A nanobody against the Alr0964 protein

The starting design was a nanobody that sat against a largely helical patch of Alr0964, a protein from Cyanobacteriota, touching it with all three CDR loops and a little of its framework.

Target sequence: MEPDKLIQAFTQVVRNQDYVFSPEAIVAIPELLNELAQLETQPPDLFAEAIRQWYLDYEDVRDAVLIEEREIEKVSKSKPEIQENTQENRYRVVQDELKRLQETKTSNNQTKQP

Starting nanobody: EVQLLESGGGEVQPGGSLRLSCAASGFTFRLSPMSWYRQAPGKQREWVSTILKSGFAIYAESVKGRFTISRDNAKNTLYLQMSSLRAEDTAVYYCAKRVPLEIGGELVLKIYWGQGTLVTVKP

Folding the sequences together gives this model.
Amino acid sequence: MEPDKLIQAFTQVVRNQDYVFSPEAIVAIPELLNELAQLETQPPDLFAEAIRQWYLDYEDVRDAVLIEEREIEKVSKSKPEIQENTQENRYRVVQDELKRLQETKTSNNQTKQP
Amino acid sequence: EVQLLESGGGEVQPGGSLRLSCAASGFTFRLSPMSWYRQAPGKQREWVSTILKSGFAIYAESVKGRFTISRDNAKNTLYLQMSSLRAEDTAVYYCAKRVPLEIGGELVLKIYWGQGTLVTVKP
Repeated sequence: MEPDKLIQAFTQVVRNQDYVFSPEAIVAIPELLNELAQLETQPPDLFAEAIRQWYLDYEDVRDAVLIEEREIEKVSKSKPEIQENTQENRYRVVQDELKRLQETKTSNNQTKQP
Repeated sequence: EVQLLESGGGEVQPGGSLRLSCAASGFTFRLSPMSWYRQAPGKQREWVSTILKSGFAIYAESVKGRFTISRDNAKNTLYLQMSSLRAEDTAVYYCAKRVPLEIGGELVLKIYWGQGTLVTVKP
């Protein structure tokens, strides 16, 4: 239950709030993607904890995720039928959104990372 | 190339303890999730535990409270401390590392296994 909310919250922040990701955070996305790929089909607690540990060093991302978790909790209480039932979709969605964020920031810079 | 070498298996009485080790090379161990699996004779290989780079770990229900996974990043070594061993814990134990590979433009997970180390719990 709690892992699903964290993953959903992080996905929404990645999708909708690219401004909270510092250049340092953007450079760190490939390492997160590599770790998450290794955790597919394992208990979702591992996937969620890997995400949480990743954003702890990025205060703006951390705060945005915490706020988003509260918003998801409010919706869950008023519309309990809204929930994600497949772990595989959640794994793929967050990874896809991270890839899109990285690509968007790289295109805006118009430079290749060293 | 990823190399994994398990050791520490052996015969033990019920209720006994063993510590398994896995020496790892060929990847940045300190940044990698690592897992233990086991395969009892005639059964499918089953997941036992996974540990993140931080030390956060999750266990299969059948071993929770009896097994402890740990890592020594300075020695590139993964451990499994097994306690309160039961006959049903008899299996070959494998260290495992998942590696995402891009083949033909698609991402494919390859799982590297060690050779395994046999744990036998005598009745």

Numbering runs sequentially along each chain, not by an antibody scheme. CDR1 and CDR3 gathered around target Gln38, while CDR2 lay across target Leu39, Leu46 and their neighbors. All structures and binding effects here were computed, and none was tested experimentally. Each mutant was compared with the parent, meaning the best design up to that point.

1. We begin in CDR2 with I58Y. Ile58 rested against target Pro43, Asp45 and Leu46. Here's what I58Y did to this binder: it sharply lowered predicted affinity. The mutant could not be placed reliably on the target, perhaps because the ring was too large for this spot.

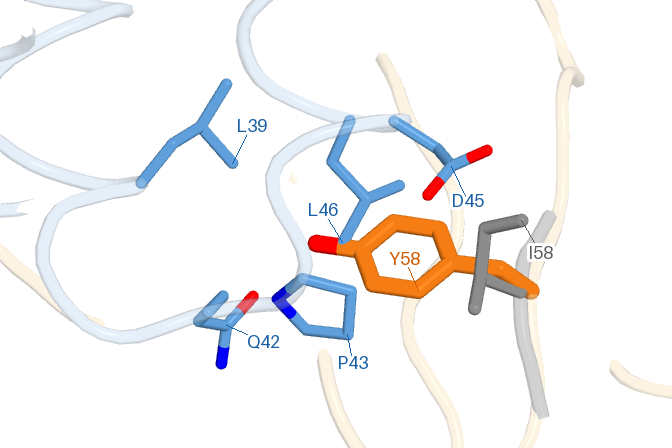
I58Y overlaid on the parent's pose near target Pro43, Asp45 and Leu46, with the old side chain gray, the new one orange and target residues blue. Each close-up shows one of several predicted models, with close polar atoms joined by dashes; the description keeps to bonds found in a majority of the models.

2. F56L replaced a CDR2 ring that lay against target Leu46 and Glu49. For this mutant, the interface was predicted to bind far worse. No dependable pose emerged, so we can only infer that branched leucine was a poor substitute for a flat aromatic face.

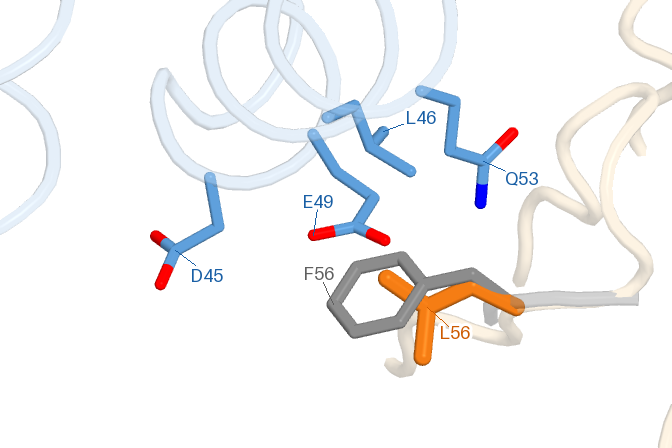
F56L overlaid on the parent's pose, beside target Asp45, Leu46, Glu49 and Gln53.

3. I58S returned to the isoleucine beside target Pro43, Asp45 and Leu46. When the binder took on this swap, the result was a large improvement in predicted binding. Ser58 still touched Leu46 and now hydrogen-bonded to Asp45, suggesting that a small hydroxyl suited the carboxylate better than a hydrocarbon did. This mutant became the parent.

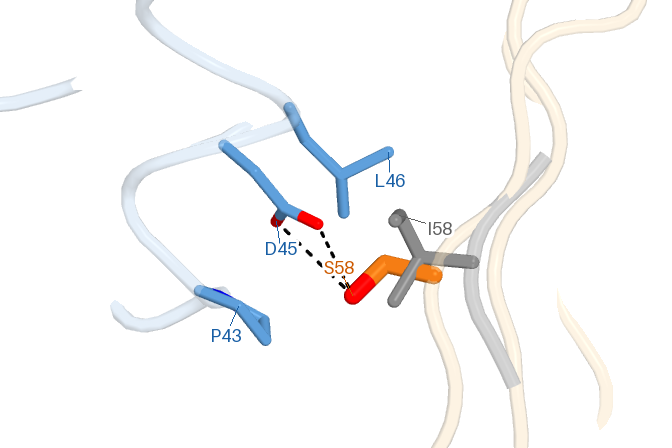
I58S with target Pro43, Asp45 and Leu46.

4. Over in CDR3, P100T changed a proline that leaned on target Asn34, Ala37 and Gln38. In this mutant, modeled recognition of the target was poorer. Thr100 kept only Ala37, so proline's rigid ring may have held the loop against the helix.

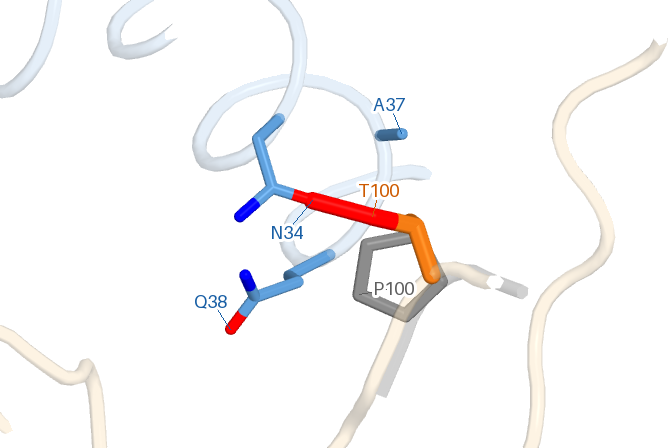
P100T with target Asn34, Ala37 and Gln38.

5. T50N altered a CDR2 threonine that hydrogen-bonded to target Gln42 and nestled against it and Leu46. The swap greatly lowered computed affinity and left no trustworthy pose. Asparagine can also form hydrogen bonds, but its different reach and shape probably fitted badly.

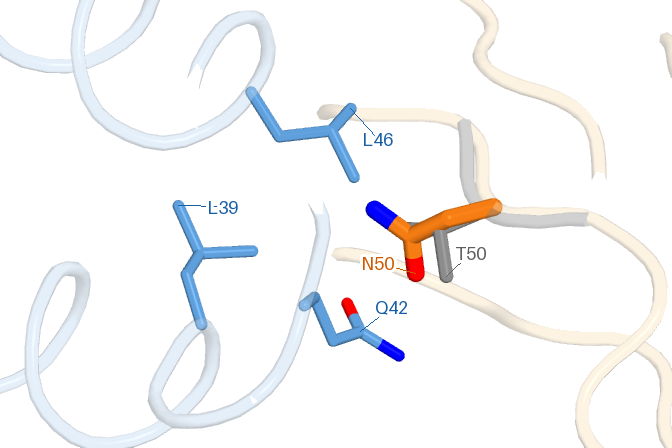
T50N overlaid on the parent's pose, beside target Leu39, Gln42 and Leu46.

6. K97Q replaced the CDR3 lysine that hydrogen-bonded to target Gln38. For the K97Q mutant, the interface was predicted to bind worse. Gln97 made no lasting contact with the target, plausibly because the shorter side chain could not span the gap.

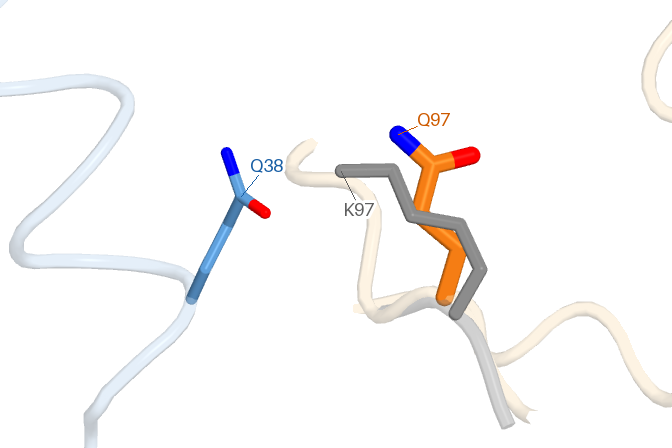
K97Q with target Gln38.

7. In CDR1, P33S changed a proline seated against target Gln38 and Leu39. With this swap, the expected result was a loss of binding. Ser33 only grazed target Glu35 and Gln38. Binder Trp47 gained a hydrogen bond to target Gln42, while binder Thr50 stopped packing against that glutamine. Proline's nonpolar ring likely supplied a fit that serine lacked.

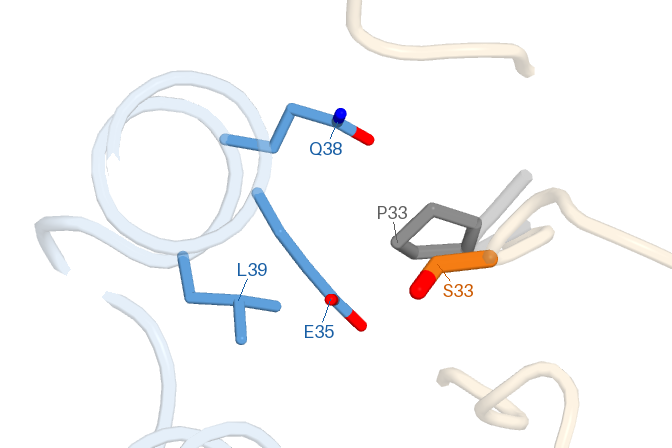
P33S with target Glu35, Gln38 and Leu39.

8. A57N put an amide on a CDR2 residue that just brushed target Asp45 and Leu46. In this mutant, predicted recognition was poorer. Asn57 still skimmed Leu46, and so small a change in contacts did not explain the result.

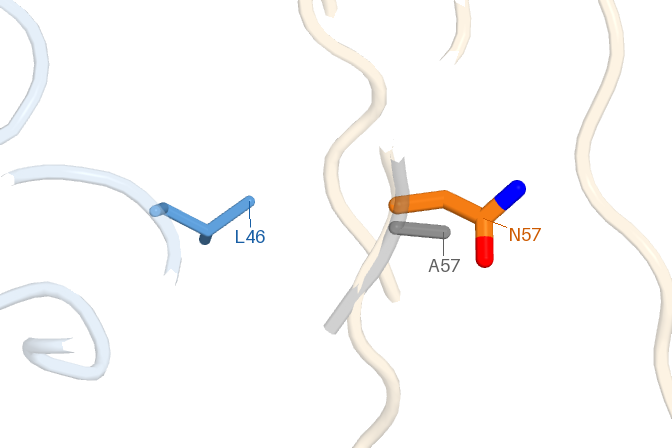
A57N with target Leu46.

9. S58G removed the serine side chain that hydrogen-bonded to target Asp45 and touched Leu46. Here's what that did: it cut predicted affinity steeply. Gly58 scarcely reached Leu46. Binder Thr50 and Arg98 also lost their packing against target Gln42, though binder Trp47 gained a hydrogen bond to it. Serine's value apparently went beyond small size and likely included its hydroxyl.

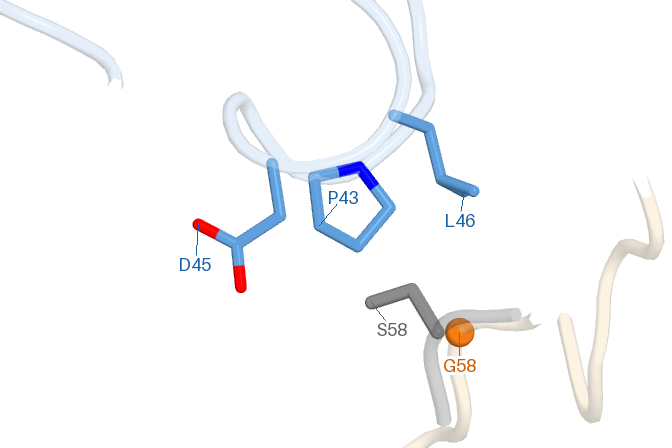
S58G with target Pro43, Asp45 and Leu46.

10. L52D changed the CDR2 leucine lodged among target Leu39, Leu46, Glu49 and Ala50. For this mutant, the modeled interface bound far worse, and its placement was uncertain. Burying a negative charge among nonpolar side chains, next to a glutamate, was probably costly.

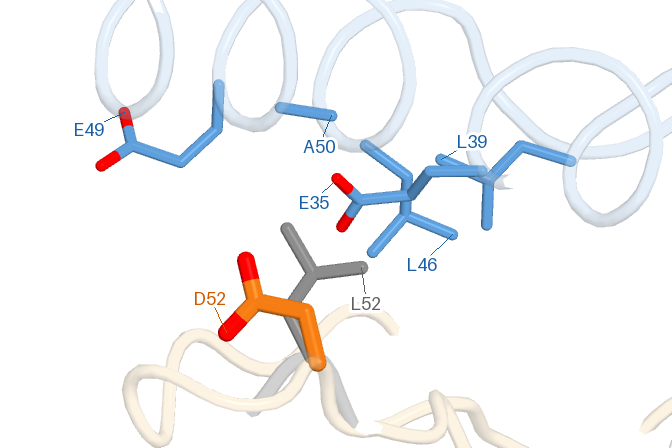
L52D overlaid on the parent's pose, beside target Leu39, Leu46, Glu49 and Ala50.

11. F56Y added a hydroxyl to the ring that, in this parent, covered target Asp45, Leu46 and Glu49. When the binder took on F56Y, the result was an improvement in predicted binding. Tyr56 kept those contacts and hydrogen-bonded to Asp45, while framework Tyr37 gained a hydrogen bond to target Gln42. Keeping the ring while adding a donor likely helped. The new parent carried I58S+F56Y.

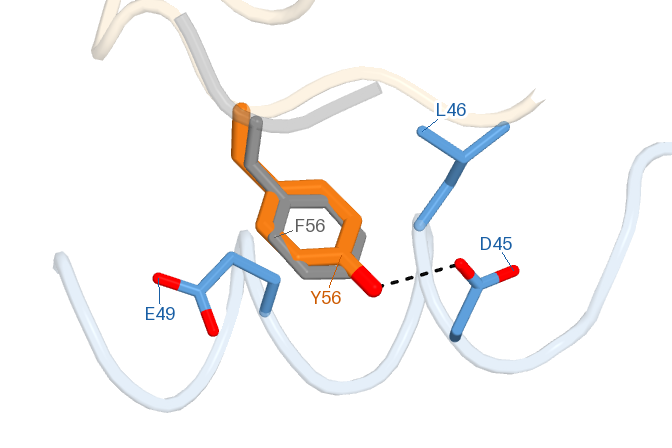
F56Y with target Asp45, Leu46 and Glu49.

12. S54F enlarged a CDR2 serine that touched target Gln53. In this mutant, computed recognition was about the same. Phe54 also met Gln53 and found no other partner, suggesting room for bulk but little reward for it. The parent kept Ser54.

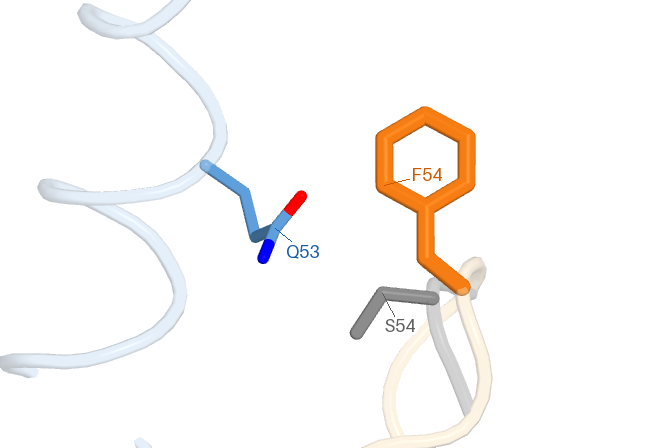
S54F with target Gln53.

13. T50L revisited the threonine that hydrogen-bonded to target Gln42 and sat against Leu46. This swap lowered predicted affinity drastically, and no convincing pose remained. Leucine has no hydroxyl to offer. Taken with T50N, this suggested that the site needed both threonine's compact shape and its hydrogen bond.

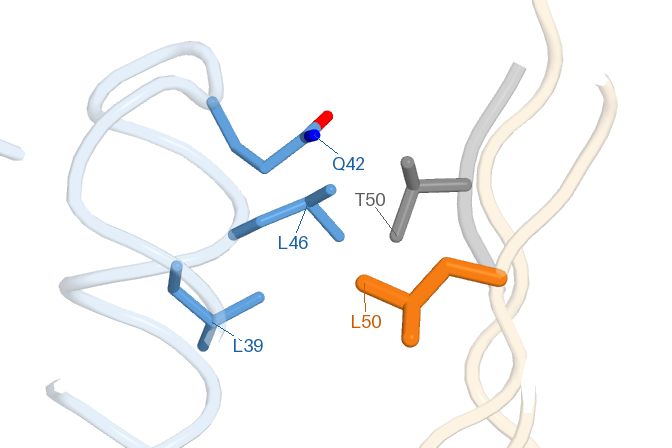
T50L overlaid on the parent's pose, beside target Leu39, Gln42 and Leu46.

14. A57F put a ring on the alanine that now made only glancing contact with target Leu46. For this mutant, the interface was expected to bind far worse. Phe57 touched Leu46 just as lightly, so the contacts gave no explanation. Both larger residues tried here may have disturbed CDR2 itself.

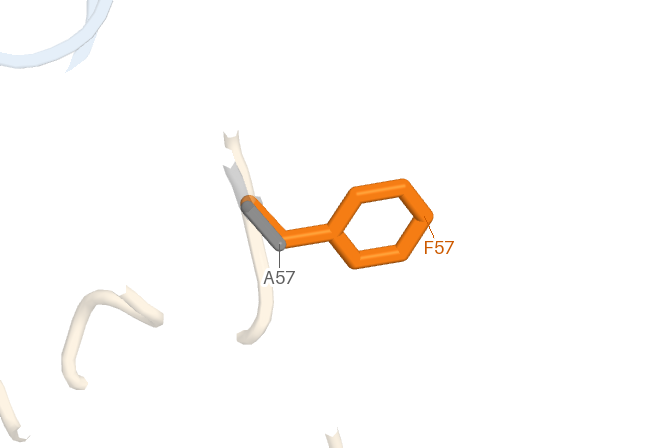
A57F, with no target residue close enough to be drawn.

15. L109F changed a CDR3 leucine at the fringe of target Ala37 and Gln38. With this swap, the result was a large loss of predicted binding. Phe109 pressed against Ala37. At target Gln42, binder Ser35 gained a hydrogen bond and binder Arg98 lost its packing. The ring may have shifted CDR3, though the contacts hardly accounted for so large an effect.

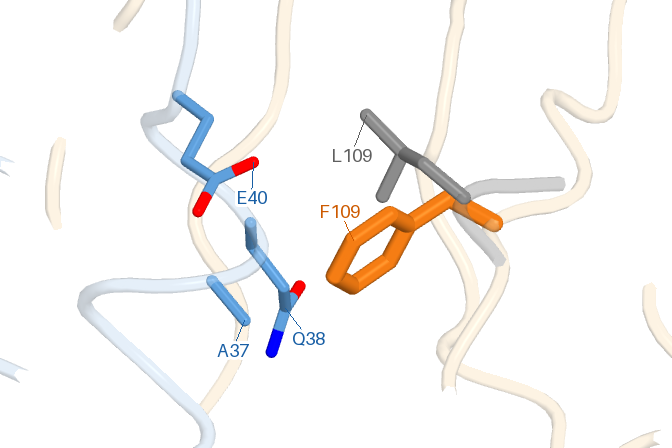
L109F with target Ala37, Gln38 and Glu40.

16. R98A trimmed a CDR3 arginine that lay against target Gln38 and Gln42 and hydrogen-bonded to Thr41 and the backbone of Gln38 and Glu40. In this mutant, predicted recognition was better. Ala98 kept only the packing against Gln38, and binder Trp47 gained a hydrogen bond to target Gln42. The contacts alone did not explain the gain, but perhaps confining a long, charged side chain had cost more than its bonds repaid. The swap was kept.

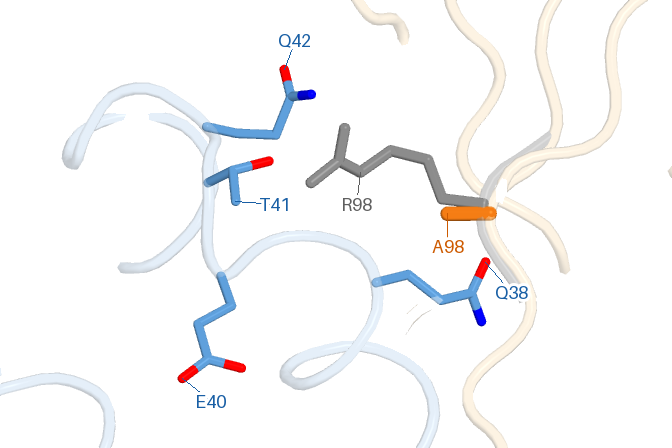
R98A with target Gln38, Glu40, Thr41 and Gln42.

The best design overall was therefore F56Y+I58S+R98A. It was predicted to bind far better than the start, with moderate confidence in its modeled interface.

Final nanobody: EVQLLESGGGEVQPGGSLRLSCAASGFTFRLSPMSWYRQAPGKQREWVSTILKSGYASYAESVKGRFTISRDNAKNTLYLQMSSLRAEDTAVYYCAKAVPLEIGGELVLKIYWGQGTLVTVKP

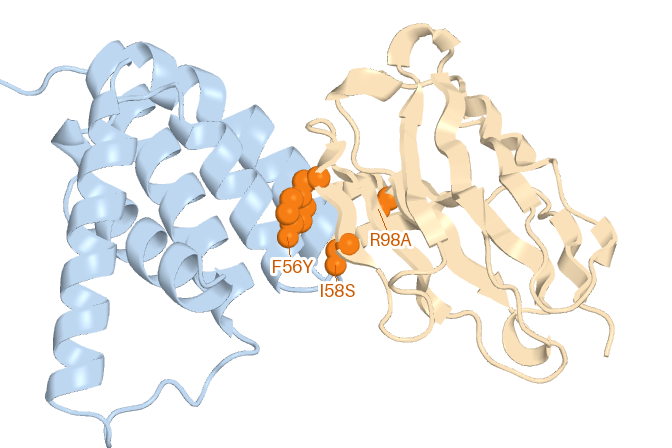
The whole final complex, with the target pale blue, the binder pale orange and the side chains of F56Y+I58S+R98A as orange spheres.

So what did this target want from a binder? In CDR2, the predictions favored nonpolar Leu52 against target Leu39 and Leu46, along with an aromatic ring at 56 and a small side chain at 58, each offering a hydroxyl to target Asp45. They favored compact Thr50 for hydrogen bonding to target Gln42, joined in the final model by framework Tyr37 and Trp47. Around target Gln38, they preferred binder prolines at 33 and 100, lysine's long reach at 97, and alanine over arginine at 98.

Binder position 54 accepted serine or phenylalanine about equally. Elsewhere on the binder, the predictions argued against a negative charge at 52, losing the ring at 56, either bulk or glycine at 58, asparagine or leucine at 50, and enlarging Ala57 or Leu109, even though those two hardly touched the target.